The target is a hydroxyacid dehydrogenase from Bacillota.

Target sequence: MLLKEINHGWILKLRKRRISMEQIKVLVINDEGEDIQLEEEIISESLKRKNVGLTVKYIPAADTLSIAEELPEADGIISVYTKFDRNTLEQMKKCKIIATQTIGINTIDLDAATDEGICITNVPDYCIEEVALHTVTLALSCVRKTSTYEKLARNKIWNVEDIYKQGEIHRLQGRVYGLVSFGNIARRVAELMKAFGMKIIAFDPFLDDAVFEEHYVQRAESLEELFASCNIISIHTPLTPNTKGIIDIKLIEKMPRGGILINTARGEIIKEEDLYDALREGILDSAGIDVITDETELKSSLYELDNVIITPHVAYYSEEALTECRRKAAEQIGTTIGSNIIPKYLVNKSVKGKTKAILS

Starting minibinder sequence: GEEERRRREREYKAQFKMLRRMFMQLYYMRNVDQAFGAYDDEEDGEYGERWREWMGDYETERDRAIDRRMDELQERLAALYAEYKAFR

Modelled complex:
Amino acid sequence: MLLKEINHGWILKLRKRRISMEQIKVLVINDEGEDIQLEEEIISESLKRKNVGLTVKYIPAADTLSIAEELPEADGIISVYTKFDRNTLEQMKKCKIIATQTIGINTIDLDAATDEGICITNVPDYCIEEVALHTVTLALSCVRKTSTYEKLARNKIWNVEDIYKQGEIHRLQGRVYGLVSFGNIARRVAELMKAFGMKIIAFDPFLDDAVFEEHYVQRAESLEELFASCNIISIHTPLTPNTKGIIDIKLIEKMPRGGILINTARGEIIKEEDLYDALREGILDSAGIDVITDETELKSSLYELDNVIITPHVAYYSEEALTECRRKAAEQIGTTIGSNIIPKYLVNKSVKGKTKAILS
Amino acid sequence: GEEERRRREREYKAQFKMLRRMFMQLYYMRNVDQAFGAYDDEEDGEYGERWREWMGDYETERDRAIDRRMDELQERLAALYAEYKAFR
């Protein structure tokens, strides 16, 4: 009797200890939907080695009152576009990490997050494959004139004379493909275009020669050399004061006749009026663009031209890219809280000396 | 009655869907920088540090215009959610 009662009481005490063990609370804040099972599974898996409880809670981003109420007790946040200003971040005393499901982090006060010891992460690589594939798709569509010929066929134009009037089509083997900048997207484009038998030349003033050699890509010493050497060029540089309008008529005129220009980066990198003139006057054969200078008013003279393929800033998109973005954001939570490791996608590097998380 | 309540519910959900689509379109145009992609400090050596120093923080008037419109839509979404919560 006595030993049985003592053992039962001891078992109940152990069960209470497990119930009262450390609880990790993660908020998922968006308006995309309540299905957060993917995030829950990933974070839960990363915490299996710890003896902790986990709560992952969805809050609609529009429910600003519930967000404010829940933030002080959160250990981690997954967010898309919720604003985190200094006043908000100062109230988040338990939070170790805010992981965005995006590339952009303009809604978060990084200095304030750093002051509070909160790691900020993004997912900068979720659409490298998609943007590279879209770039190649636009290039091949310009080369093969698929948009033009599809329109001819739909208008029941089916004769050699009208086909040949659309301009020359050249096979790709041995022709030259140029890359403006040589980051991860450009490197993937280089791999894909090599499979079509093209020679690849890239211009990137910040990379060492060893990077070009490692990727089997010829280095151009200047934008002028790149443009003069290439039949097709795609743009993969960010928009900065130094890159705004850097592609102008003077550069475009350096291209061999029948050149093709592809832009999946930012519209303002090309002087849009110069692109229009080059296309209208036949200096360029064609262009493929996923971006324009004015995406808010959607004003562009380029819509008037038959030799430009325009897509609506969609190069980032696939179902897999969207899922990967969600997965990788949740992995940053798991790395930081679960494994106590510096998250791979840390944006505010200076937080390392101030972080609330125990990082090795 | 019950039928009007269900109709009002559908109207709220339709308005949320429309405003979210408008916001997300602007968000992707603002925040999906399809440019060079990330550079890896480990793979690219000192490139990432030199690149960050060279780039600095840069926002155009286009970027600021998008941000203002996103802020307006966010305020509208929050107001609509408060109305919806009170309706329920």

All structures and binding outcomes described here come from computation, not measurement.

The first round makes two changes to the binder, G37V and D41W, and computed binding stays about level. Valine gives up the glycine's faint contact with target I185, and tryptophan, like aspartate, only grazes target K349. Binder E43 and D44 lose their salt bridges to target R187, while binder R62 gains a hydrogen bond to the backbone of target T293. The starting sequence remains the working design.

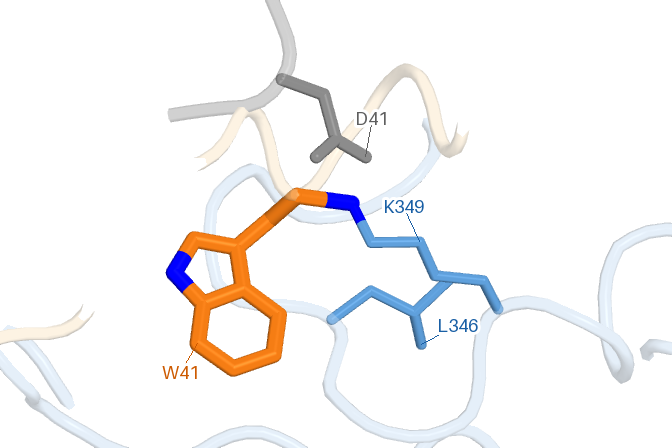
D41W near target L346 and K349, with the old binder laid onto the new pose, the old side chain gray, the new one orange and target residues blue. Each close-up shows one of several predicted models, with close polar atoms joined by dashes; the text goes by what most predictions agree on, which may be fewer bonds.

Y58Q, in a binder loop, leaves predicted affinity much as it was. The tyrosine lies against target L239, T240 and P241, whereas glutamine reaches only T240. The ring's broader contact appears dispensable, but the change is not kept.

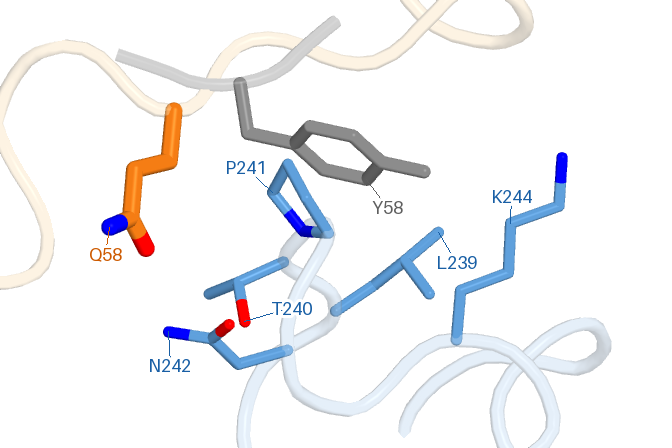
Y58Q beside target L239, T240 and P241.

R20H, in the binder's first helix, is expected to enhance affinity. Arginine rests on target D31 and hydrogen-bonds to its backbone. Histidine stays against D31 but bonds to target E32, and elsewhere binder D41 gains a salt bridge to target K349. The shorter side chain may suit this acidic loop better in the present pose. H20 enters the working design.

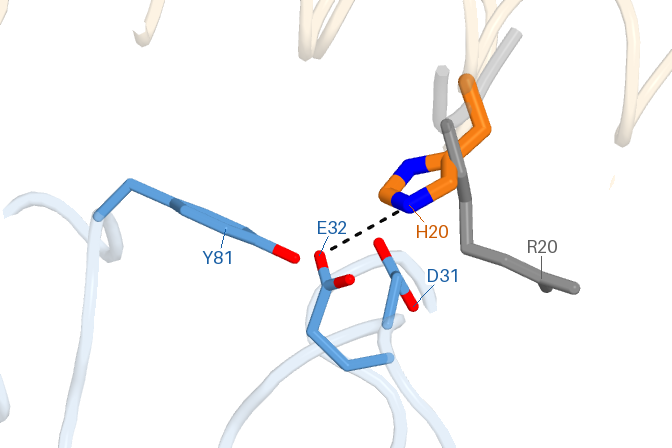
R20H with target D31, E32 and Y81.

With F23Y and G37V together, computed binding goes down. Either aromatic ring meets target Y81, and the valine now sits against target P238, but binder H20 loses its hydrogen bond to target E32. That loss may contribute, although neither change can be singled out as the cause. Both are dropped.

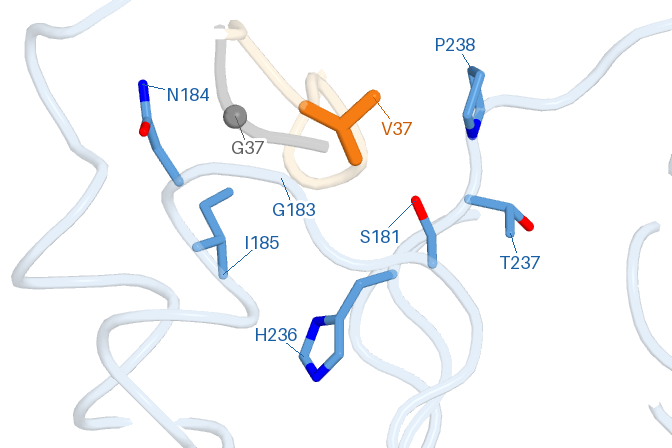
G37V among target N184, I185 and P238.

The following round combines H20N with R52A, and computed binding falls sharply. The pair removes the histidine that engages target D31 and E32, along with a second-helix arginine lying near the like charge of target K349. The variant cannot be placed reliably on the target, so there are no new contacts to explain the fall. It is not kept.

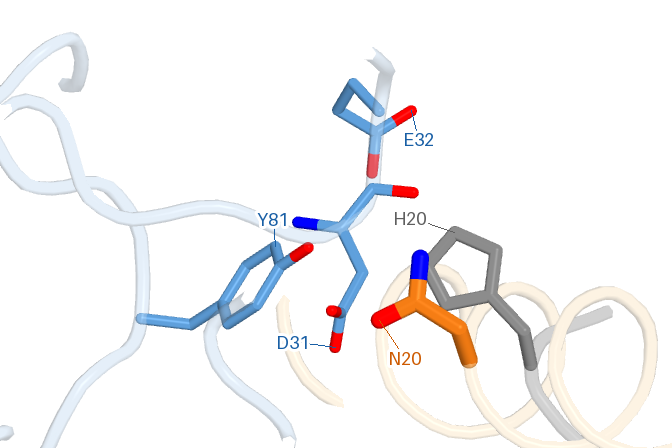
H20N near target D31, E32 and Y81, with the variant laid onto the earlier design's pose.

The pair D33V and A35R, in the first helix, is expected to reduce affinity. Binder D33 hydrogen-bonds to target Y126 and the backbone of target I103; valine cannot make these bonds and settles against target R266 instead. The small A35 rests on R266, and the arginine replacing it meets target P238 while bringing a second positive charge close to R266. The backbone of binder A38 also loses its hydrogen bond to target N184. Lost polar bonds and charge repulsion are both plausible costs, and the working design stands.

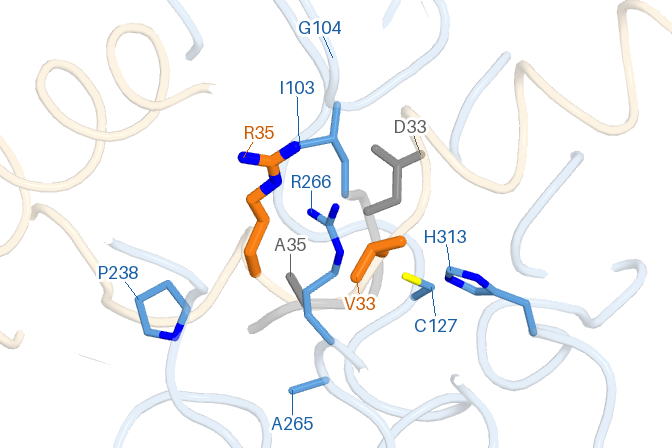
D33V and A35R with target I103, P238 and R266.

H20R combined with M55A lowers computed binding. Arginine still touches target D31 but lacks the histidine's hydrogen bond to target E32. In the second helix, alanine meets target T240 where methionine has no lasting contact, and binder Y39 loses its hydrogen bond to target D204. The result agrees with the earlier advantage of histidine, though M55A may share responsibility. Neither is retained.

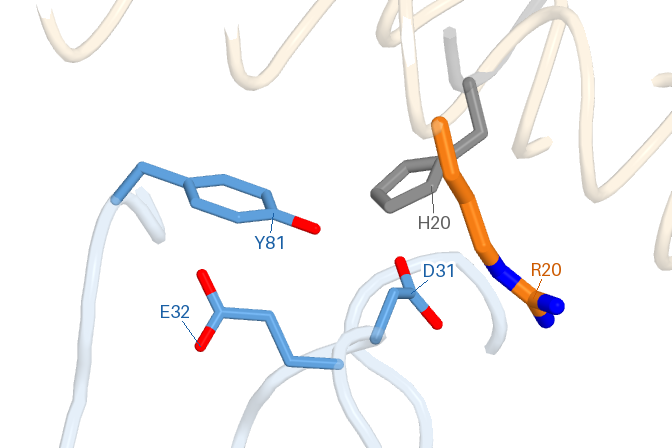
H20R beside target D31, E32 and Y81.

Y27D, alone in the first helix, is expected to enhance affinity. Tyrosine spreads across target V80, Y81 and T102. Aspartate lies against target T102 and I103 and hydrogen-bonds to the backbone of I103 and G104. A carboxylate is a good acceptor for consecutive backbone NH groups, which probably explains why the smaller residue does better. Binder Q25 also gains a bond to the backbone of target H313, and binder R21 reaches target L322. D27 is carried forward.

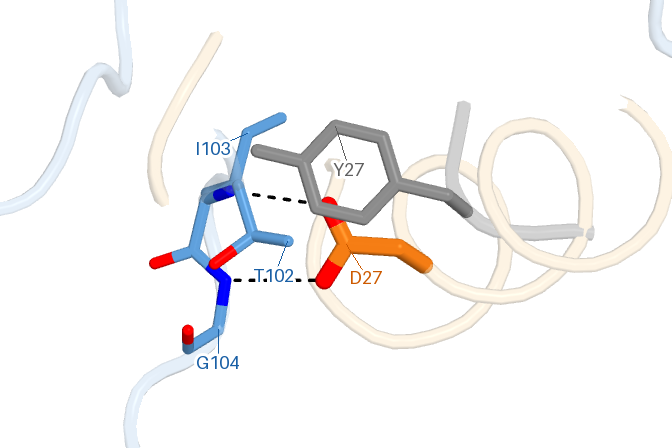
Y27D at target T102, I103 and G104, with the old binder laid onto the new pose.

The next round pairs H20R with Q74R, and computed binding goes up. By now the histidine merely rests on target E32 and V80, whereas arginine hydrogen-bonds to target N30 and Q101. In the third helix, R74 keeps the glutamine's contact with target Y81 and adds a bond to its backbone, despite lying against positively charged target K83. The credit cannot be divided, but the best residue at binder position 20 may depend on its surroundings, which now include D27. Both arginines join the working design.

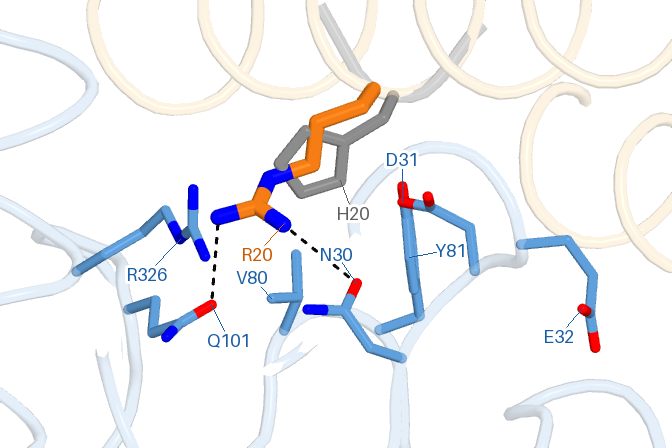
H20R among target N30, D31, E32 and Q101.

F23W with N31K is expected to reduce affinity. Tryptophan retains the contacts with target V80 and Y81 and extends to T107. Lysine touches target G104 but loses the asparagine's contact with I103, and binder R74 no longer lies against target Y81. The larger side chains may disturb the fit around binder D27, and the pair is set aside.

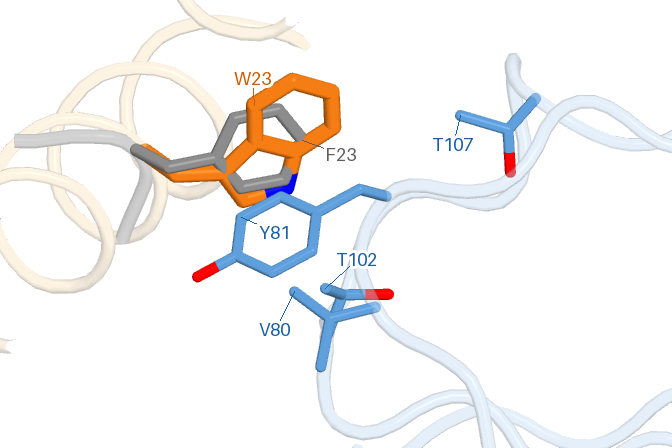
F23W with target V80, Y81, T102 and T107.

When W54A and R62Q are made together, computed binding rises. Alanine keeps the tryptophan's contact with target F206 but not those with T240 and N242. Binder R62 forms a salt bridge with target E295 while sitting near target R266; glutamine bonds to the E295 backbone without bringing a like charge. Relief of repulsion is a reasonable inference, although the changes are not tested separately. Both are adopted.

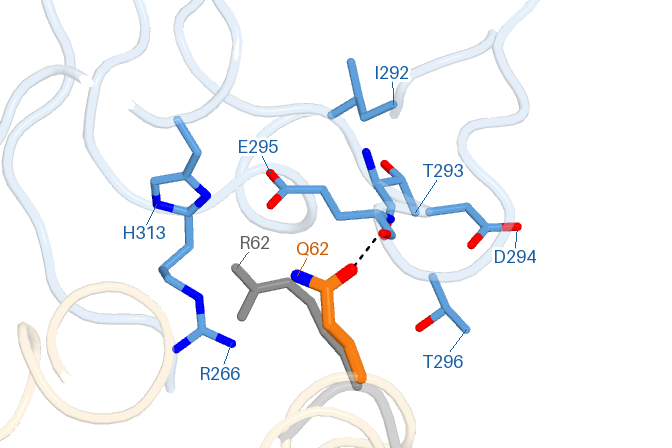
R62Q near target R266 and E295.

Y39T and D63W make little difference to predicted affinity. Threonine meets target G183 and R187, where tyrosine only brushes N184. Tryptophan trades the aspartate's salt bridge with target R266 for packing against R266 and L239, while binder R50 and A54 lose contacts with target F206. Gains and losses may cancel, and the working design is unaltered.

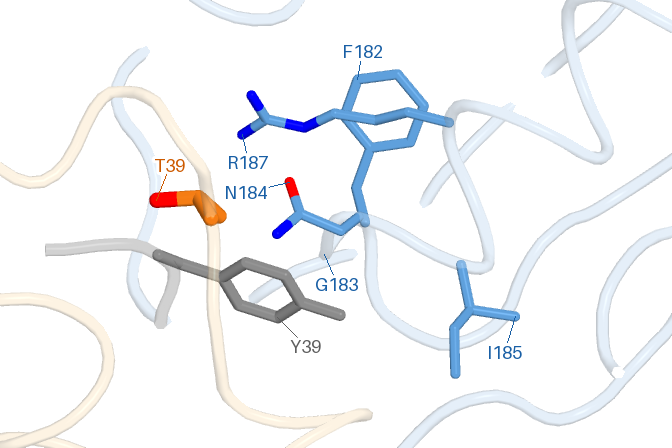
Y39T beside target G183, N184 and R187.

After F16N, computed binding holds steady. Phenylalanine leans on target E32, while asparagine touches both D31 and E32 and bonds to the E32 backbone. Binder K13 loses its own bond to that backbone, so the result may amount to an exchange of partners. F16 stays.

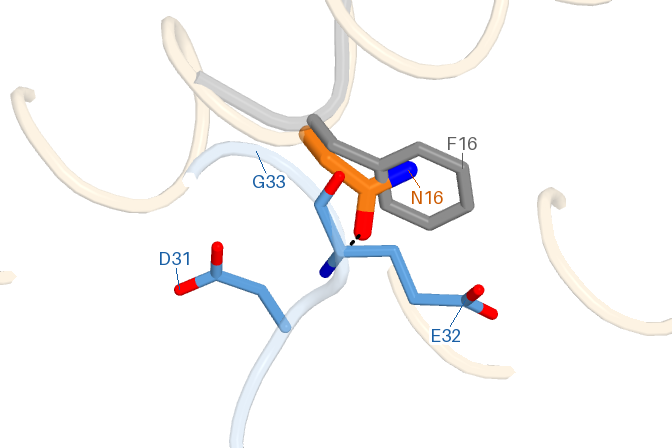
F16N at target D31, E32 and G33.

R50K, in the second helix, has no appreciable effect on expected affinity. Lysine preserves the packing against target F206 but not the hydrogen bond to its backbone, suggesting that this bond is minor or readily compensated. The working design keeps R50.

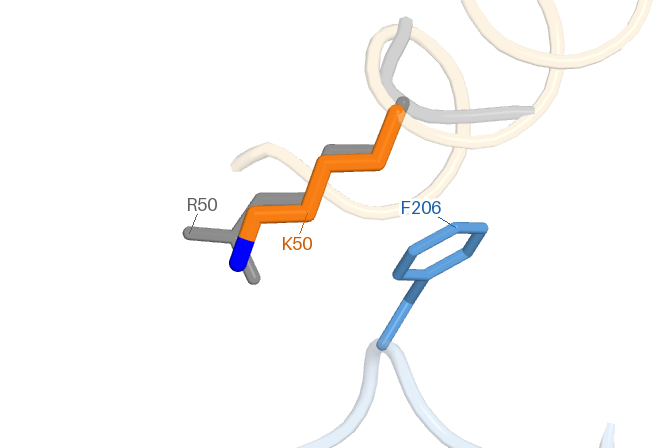
R50K next to target F206.

F36L leaves computed binding essentially unchanged. Phenylalanine covers target T237 and P238, and leucine covers H236, P238 and A265. Either hydrophobic side chain seems adequate, and the change is not taken up.

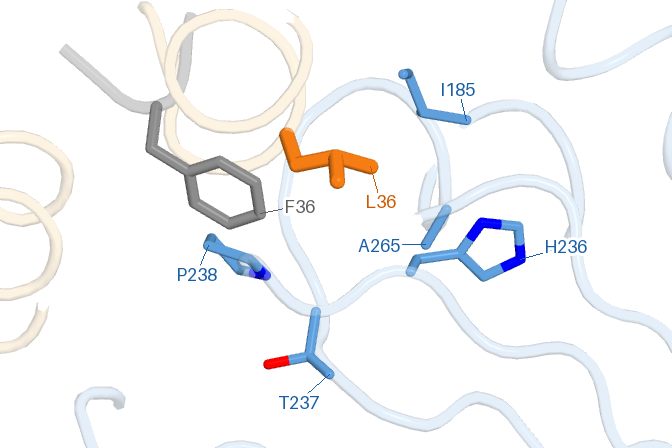
F36L among target H236, T237, P238 and A265, with the old binder laid onto the new pose.

The best design of the series is the one reached with W54A and R62Q. It differs from the start by Y27D, W54A, R62Q and Q74R, with position 20 back at arginine. Its predicted binding is far better than that of the start, and its interface is modelled with confidence.

Final sequence: GEEERRRREREYKAQFKMLRRMFMQLDYMRNVDQAFGAYDDEEDGEYGERWREAMGDYETEQDRAIDRRMDELRERLAALYAEYKAFR

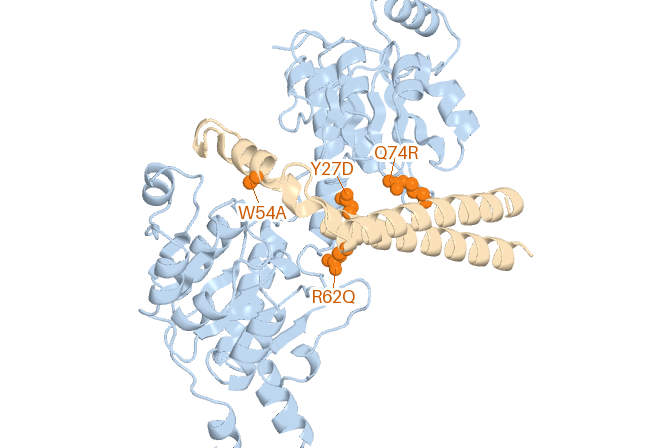
The whole final complex, with the target pale blue, the binder pale orange and side chains that differ from the start as orange spheres.

For this target, the predictions most clearly favor a short carboxylate at binder position 27, facing the backbone of target I103 and G104. Around it, the first helix sets F23 against target V80 and Y81, Y28 against target H313 and Y316, and D33 against target R266, while R20 hydrogen-bonds to target N30 and Q101. In the second helix, aromatic Y47 and W51 cover target F206, and alanine suffices at position 54. In the third, the favored residues are a neutral hydrogen-bonding glutamine at 62 and arginine at 74, each supported only as part of a pair.

Binder positions 16, 36, 50 and 58 tolerate the alternatives tried. On the evidence of paired changes, the predictions discourage asparagine at 20, larger side chains at 23 and 31, valine in place of D33, and added positive charge beside target R266.